Substitutions in a nanobody against Artemin a

The surface that the nanobody covered on Artemin a, a protein from Percomorphaceae fish, consisted mostly of strands and their adjoining loops. It offered exposed backbone for hydrogen bonding, a patch of nonpolar side chains and an acidic residue beside that patch.

Target sequence: PKRPKGSASCRVEKRQTRVRELGLGYDSDEIVLFKYCVGSCRPARRNYDLALGALAARGAISARKVSGRPCCRPTRYETVSFMDARAMWQTIRWLSAADCGCVG

Starting nanobody: QVKLEESGGGLVQAGRSLRLSCAASEHTFSNSNMGWFRQAPGKERESVAVIKRNGGGTSYADSVKGRFTISRDNAKKTLYLQMNSLKPEDTAVYYCAAKPVGSSGGISWGQGTQVTVSS

Predicted structure:
Amino acid sequence: PKRPKGSASCRVEKRQTRVRELGLGYDSDEIVLFKYCVGSCRPARRNYDLALGALAARGAISARKVSGRPCCRPTRYETVSFMDARAMWQTIRWLSAADCGCVG
Amino acid sequence: QVKLEESGGGLVQAGRSLRLSCAASEHTFSNSNMGWFRQAPGKERESVAVIKRNGGGTSYADSVKGRFTISRDNAKKTLYLQMNSLKPEDTAVYYCAAKPVGSSGGISWGQGTQVTVSS
């Protein structure tokens, strides 16, 4: 099974990829390590979440219209540098996920 | 992370030469693109010279072309910058820079070595 016992699996995954494949307009075959977030998040258990669940269960609010759980997203980004086809250093801010977590 | 240590800086008269060295502590050195940057007081850090991992190319800032030569010795894990015909405008802290191909993150930097060119 993919799912760890008792928890959602929001985590960082890594892929070596050519810069040109990032779709950001750079013409470079340089390989970088792209880090991104995968997985899902369990419902939070704050009073807000508990109340939301109770009201939706009674039909007092529409469960379909609400966003009831955190999203697996980067909690920190990191910059990635590489050398372009013209032998110039390039830097892309906010490119890779340095950490992933459930936000919201 | 690549650890980098520059040496060879100092005070020299204009027109003279210096050779900077950068020792790396990481055996991914041969897989790294490398370069020299410099930062003069009150100015932004600027690229001086770049060399690709496989000796596949070099590039120089216009202000140093014809005077500076970047080279590398992968066996010694050392990057060099030969600086000829030095000018007072070359006065700066010089930094070694490296980025292993296929890695995440930004450029790794050394602590810098001061070069002062007197007129």
């Amino acid at each position: 099974p993919k799912r760890p016992k008792g928890s959602a699996s929001c985590r960082v995954e890594k892929r070596q990829t050519r810069v040109r494949e990032l779709g950001l307009g750079y013409d470079s075959d340089e390989i970088v390590l792209f880090k991104y977030c995968v997985g899902s998040c369990r419902p939070a258990r704050r009073n807000y979440d508990l109340a939301l669940g109770a009201l939706a269960a009674r039909g007092a609010i529409s469960a379909r219209k609400v966003s009831g759980r955190p999203c697996c997203r980067p909690t920190r980004y990191e910059t990635v540098s590489f050398m372009d086809a013209r032998a110039m250093w390039q830097t892309i801010r906010w490119l890779s996920a340095a950490d992933c977590g459930c936000v919201g | 992370q690549v650890k980098l240590e520059e040496s060879g800086g100092g005070l020299v008269q204009a027109g003279r030469s210096l050779r900077l060295s950068c020792a790396a502590s990481e055996h991914t050195f041969s897989n790294s693109n490398m370069g020299w940057f410099r930062q003069a007081p009150g100015k932004e850090r600027e690229s001086v010279a770049v060399i690709k991992r496989n000796g596949g190319g070099t590039s120089y800032a216009d202000s140093v072309k014809g005077r500076f030569t970047i080279s590398r010795d992968n066996a010694k894990k050392t990057l060099y910058l030969q600086m000829n015909s030095l000018k007072p405008e070359d006065t700066a802290v010089y930094y070694c820079a490296a980025k292993p191909v296929g890695s995440s993150g930004g450029i790794s930097w050394g602590q810098g070595t001061q070069v002062t060119v007197s007129s």

The structures and rankings here were all computed, with the effect of each substitution judged from a predicted interface and never measured. Numbering runs sequentially along each chain and follows no antibody scheme.

In the starting model, the binder's CDR3 paired its backbone with target I31, L33 and S81. Binder N33, F37, V50, K52, K99 and I107 gathered around target M83 and W89, and N33 also hydrogen-bonded to target E30. Each mutant was made from the best design so far, called the reference, and compared with it.

1. V101L, in CDR3, ranked worse and was dropped. Valine had rested against target E30, whereas leucine only grazed E30 and I31. A new hydrogen bond from the binder's G105 backbone to target E78 did not compensate. Valine branches at its beta carbon, next to the backbone, and that shape may have suited this extended stretch better.

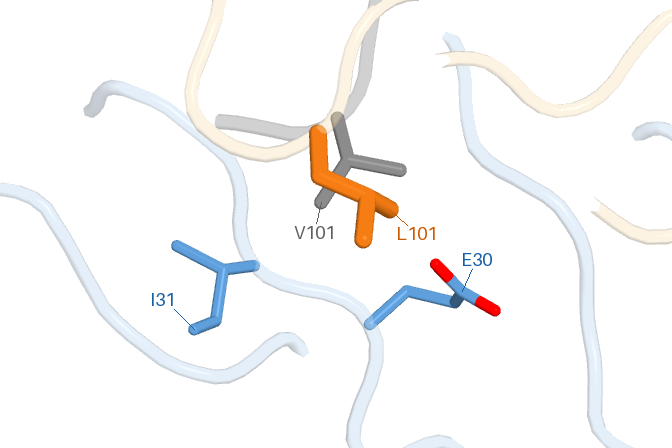
V101L beside target E30 and I31, with the old side chain in gray, the new one in orange and target residues in blue. Only one of the repeated predictions is pictured each time, with dashes for its possible hydrogen bonds; the description keeps to bonds found in a majority of the models.

2. G105N, also in CDR3, ranked worse and was not kept. Glycine had formed a backbone hydrogen bond with target S81, but the mutant could not be placed on the target with confidence. Such a close approach may have left little room for a side chain, or required a conformation that glycine adopts more easily.

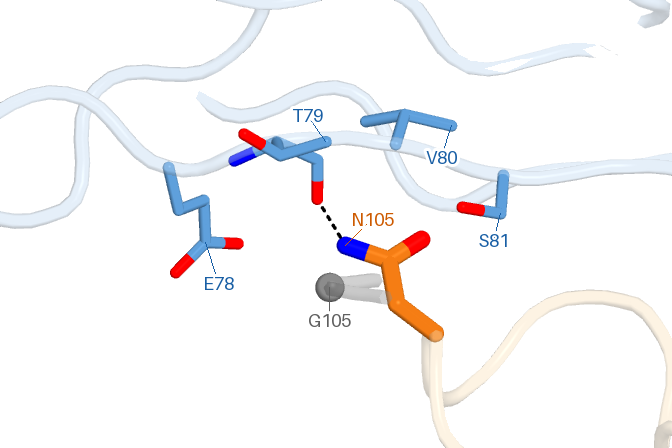
G105N with target E78, T79, V80 and S81.

3. M34L, in CDR1, ranked far worse, so methionine stayed. It had made only marginal contact with target W89, and the mutant gave no reliable binding pose. So small a contact did not explain the drop. This position usually points into a nanobody's core, so leucine may have disturbed the support beneath the loops.

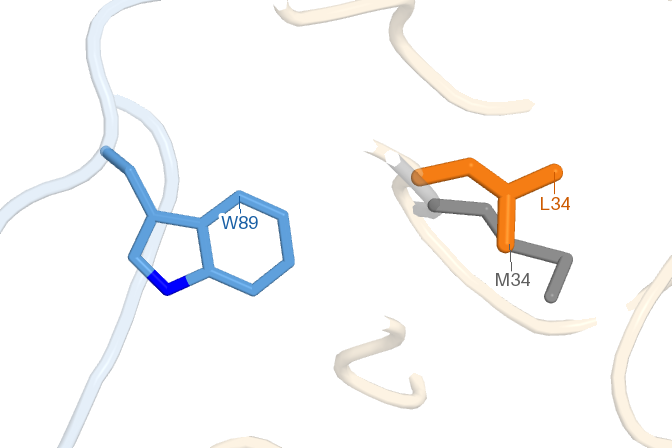
M34L and target W89.

4. With S104K in CDR3, the design ranked far worse, and the substitution was discarded. Serine had sat against target L33, while the lysine mutant's placement was too uncertain to interpret. A long, positive side chain may have been hard to fit there, especially with target K14 and K35 nearby.

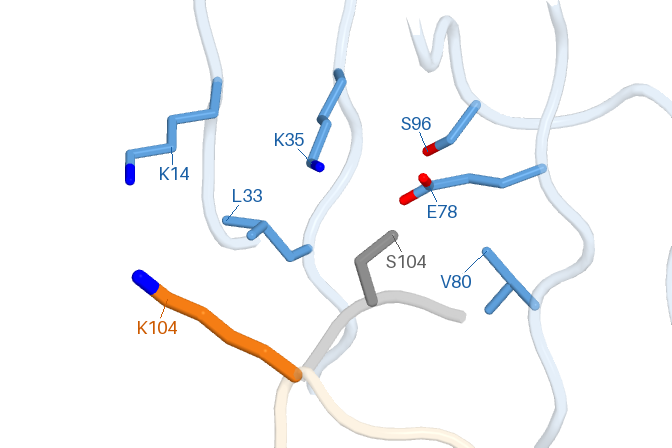
S104K among target K14, L33, K35, E78, V80 and S96.

5. S103T, in CDR3, ranked better and became the reference. Threonine kept serine's backbone hydrogen bond with target L33. Elsewhere, binder G105 gained a backbone bond with target T79, and binder K52 lost contact with target A87. Beta-branched residues favor extended backbones, so threonine may have steadied the loop for pairing with the target.

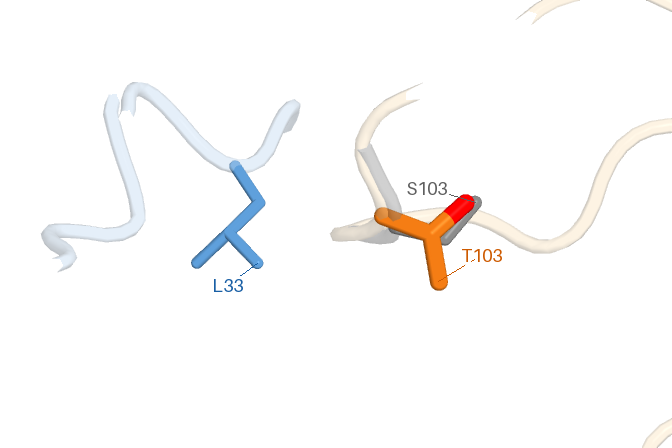
S103T next to target L33.

6. V50S, in CDR2, ranked better and was carried forward alongside T103. Valine had touched target M83 and A87. Serine kept the M83 contact and hydrogen-bonded to the backbone of A87, while binder K52 regained its A87 contact and binder S104 bonded to the backbone of target L33. A small hydroxyl side chain probably suited this spot because it could satisfy exposed backbone beside the nonpolar patch.

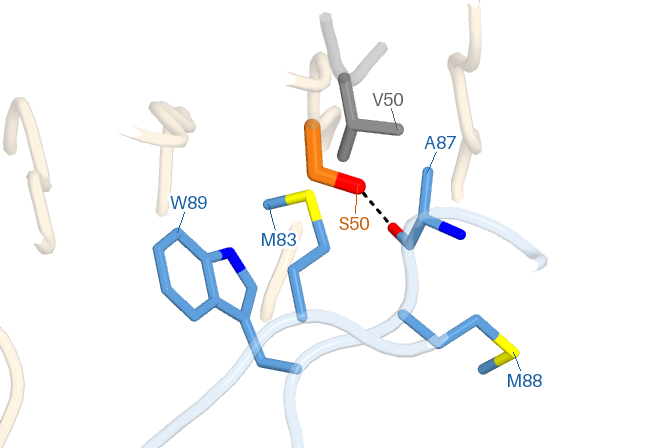
V50S with target M83, A87, M88 and W89.

7. N33S, in CDR1, ranked about the same, and asparagine was retained. Both residues hydrogen-bonded to target E30 and touched M83, suggesting that either small polar side chain could do the job. Binder S50 picked up contact with target W89, and binder K99 stopped resting against target S81.

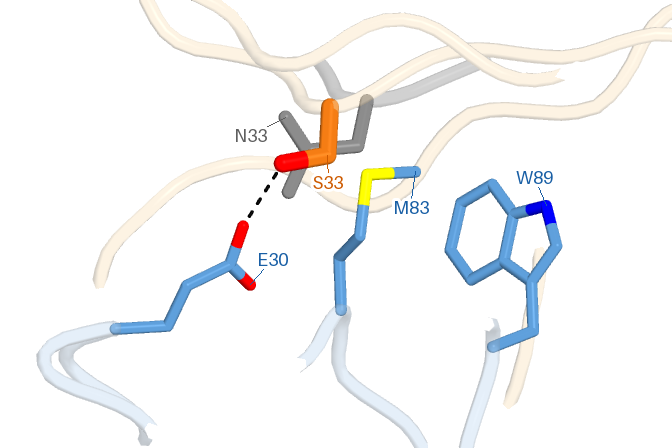
N33S near target E30, M83 and W89.

8. The CDR2 mutant S59N ranked better, and N59 joined T103 and S50 in the reference. Serine had simply lain against target A87. Asparagine preserved that contact and added a hydrogen bond to the backbone of target R86. Its longer reach probably let it engage a part of the target loop that serine had missed.

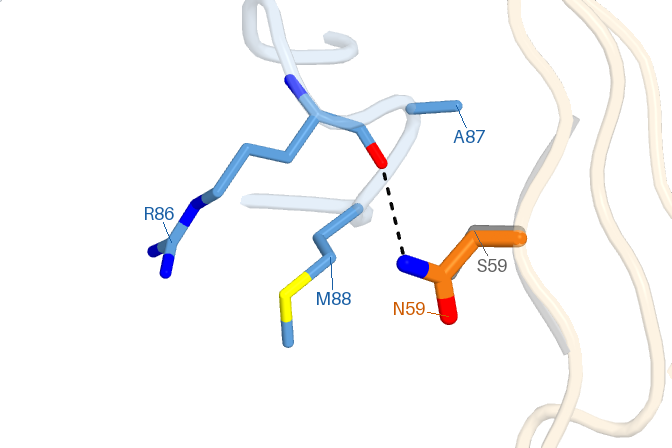
S59N beside target R86, A87 and M88.

9. I107T, in CDR3, ranked far worse and was set aside. Isoleucine had touched both target S81 and W89, but threonine reached only W89. Binder K99 exchanged its hydrogen bond to the target S81 backbone for one to the I31 backbone, and replaced binder K52 in the salt bridge with target E30. Binder S50 lost target M83, although N59 gained M88. The shorter side chain may have removed a support that held the pose in place.

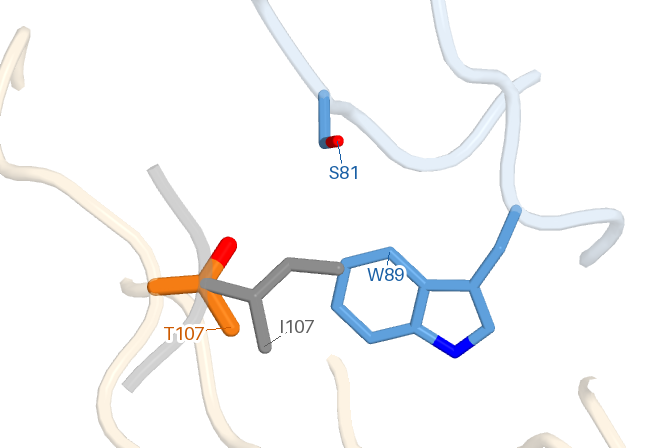
I107T with target S81 and W89, the old binder laid onto the new pose.

10. V101I left the ranking about the same, so valine stayed in CDR3. Both residues lay against target E30 and I31, though the mutant lost the salt bridge from binder K52 to E30. Together with the earlier leucine result, this suggested that beta branching mattered more here than size.

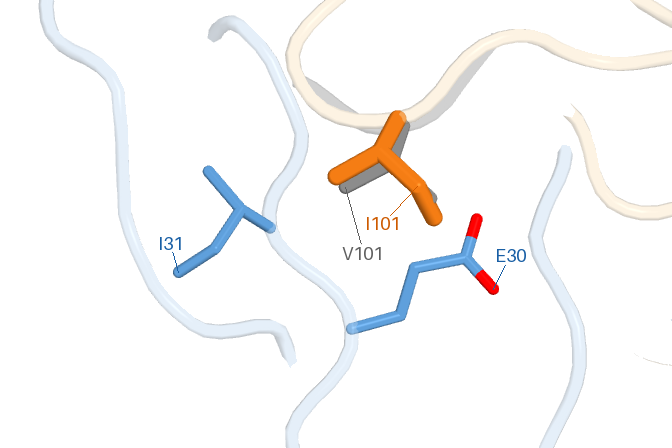
V101I against target E30 and I31.

11. N54D, in CDR2, ranked level with the reference and was not adopted. Neither residue made a consistent contact with the target. The salt bridge from binder K52 to target E30 and the bond from binder S104 to the target L33 backbone both disappeared, apparently at little cost.

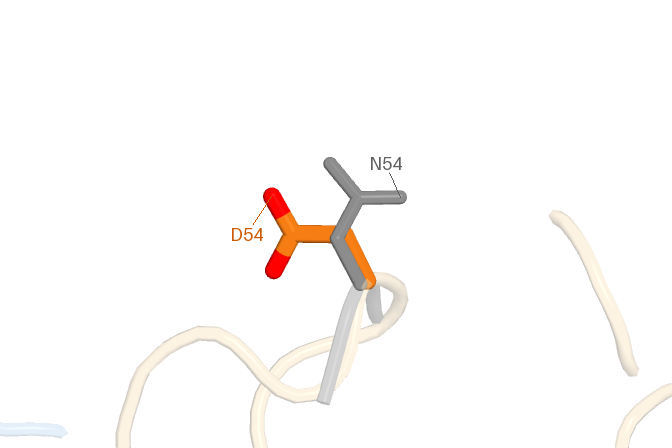
N54D, with no target residue close enough to be drawn.

12. For I107Q the ranking was essentially unchanged, and isoleucine was kept. Glutamine maintained contact with target W89 and replaced the packing against S81 with a hydrogen bond. Binder N59 gained contact with target M88, while binder K99 no longer leaned on S81. Since glutamine was tolerated and threonine was not, reaching both S81 and W89 seemed more important than being nonpolar.

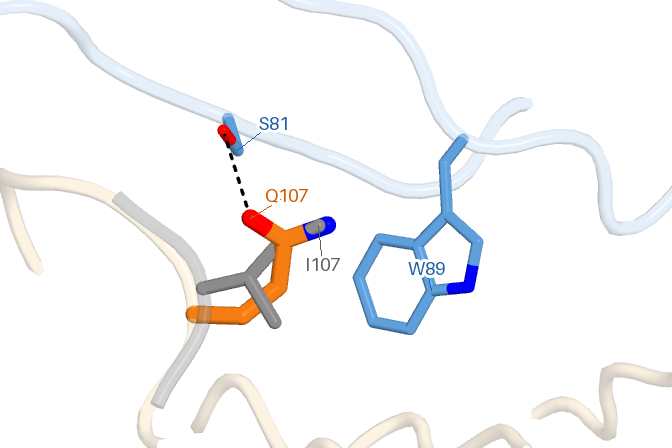
I107Q with target S81 and W89.

13. R53W, in CDR2, ranked about the same and was not taken forward. Neither arginine nor tryptophan engaged the target steadily, which probably explained why such different chemistry mattered so little. Binder N33 and N59 gained contacts with target W89 and M88, respectively, while binder K52 lost its E30 salt bridge and K99 its packing against S81.

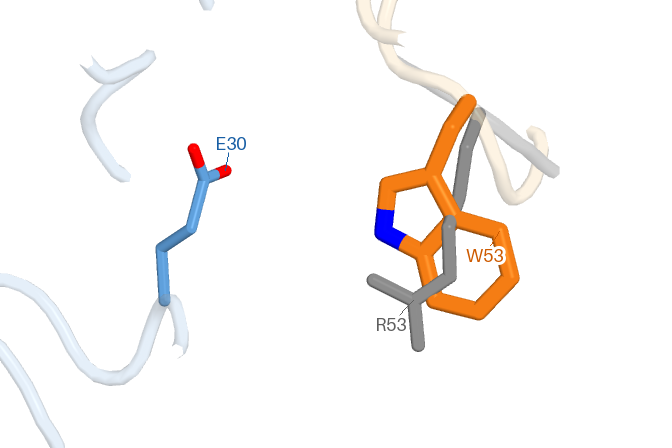
R53W and target E30.

14. N33F ranked worse, leaving asparagine in CDR1. Phenylalanine touched target E30, M83 and W89 but could not supply the hydrogen bond to E30. Binder K52 shifted its hydrogen bond from the backbone of target D84 to that of A85, and binder S104 lost its bond to target L33. Given that serine had been tolerated, the likely problem was the missing polar group, the added bulk or both.

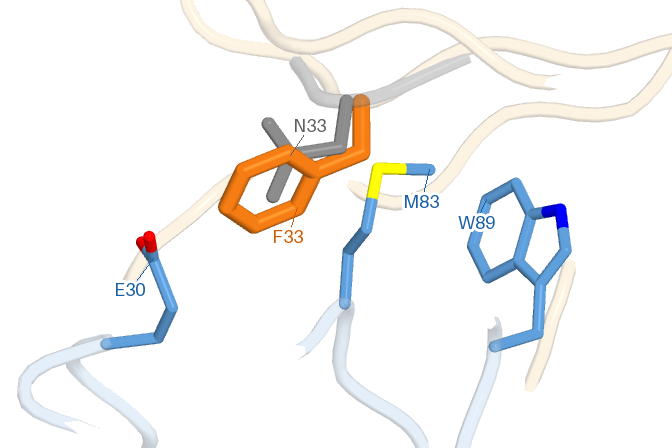
N33F among target E30, M83 and W89.

15. N31R, in CDR1, made no real difference to the ranking and was left out. Neither side chain held a stable contact with the target, so the added positive charge apparently found no partner.

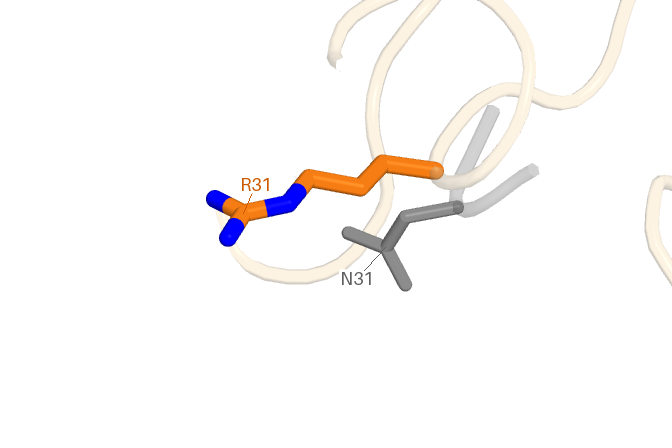
N31R, with no target residue near enough to be shown.

16. I51V, in CDR2, ranked about even with the reference, which stayed as it was. Both residues only brushed target M83, so removing a methyl group probably changed little. Binder K99 did lose its packing against target S81.

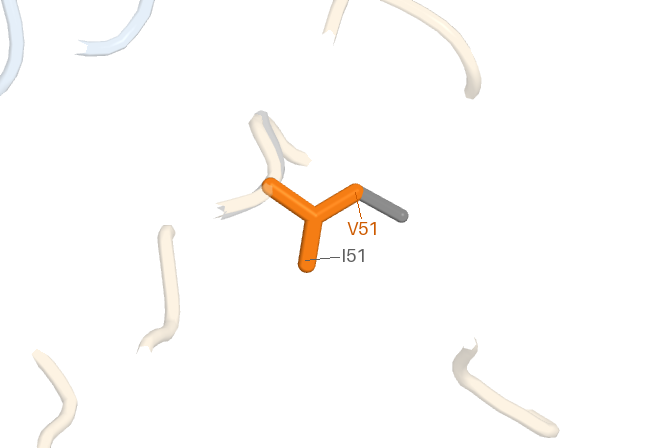
I51V, with no target residue within drawing range.

The best design overall carried V50S, S59N and S103T. It ranked far better than the start, although its predicted interface was only moderately confident.

Final nanobody: QVKLEESGGGLVQAGRSLRLSCAASEHTFSNSNMGWFRQAPGKERESVASIKRNGGGTNYADSVKGRFTISRDNAKKTLYLQMNSLKPEDTAVYYCAAKPVGTSGGISWGQGTQVTVSS

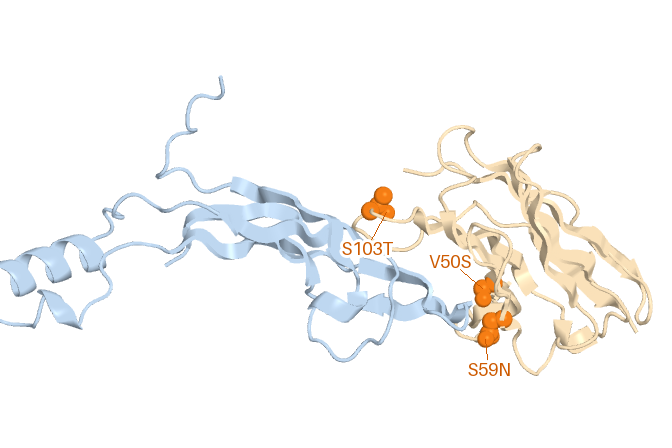
The whole final complex, with the target in pale blue, the binder in pale orange and the side chains that differ from the start as orange spheres.

For this target, the predictions favored a CDR3 that paired its backbone with the target's strands: G102 with I31, T103 with L33, and G105 with T79 and S81. That stretch did best with a beta-branched residue at 101, threonine at 103 and glycine at 105. Serine at 104 fitted against target L33 and hydrogen-bonded to E78 and S96.

Around target M83 and W89, the final model relied on contacts from binder F37, K52 and K99, with a side chain at 107 long enough to reach both S81 and W89. At the rim, the predictions favored compact polar residues: asparagine or serine at 33 for target E30, serine at 50 for the A87 backbone and asparagine at 59 for the R86 backbone. The substitutions tried at binder positions 31, 51, 53 and 54 offered no gain. The predictions argued against leucine at 34 or 101, phenylalanine at 33, lysine at 104, asparagine at 105 and threonine at 107.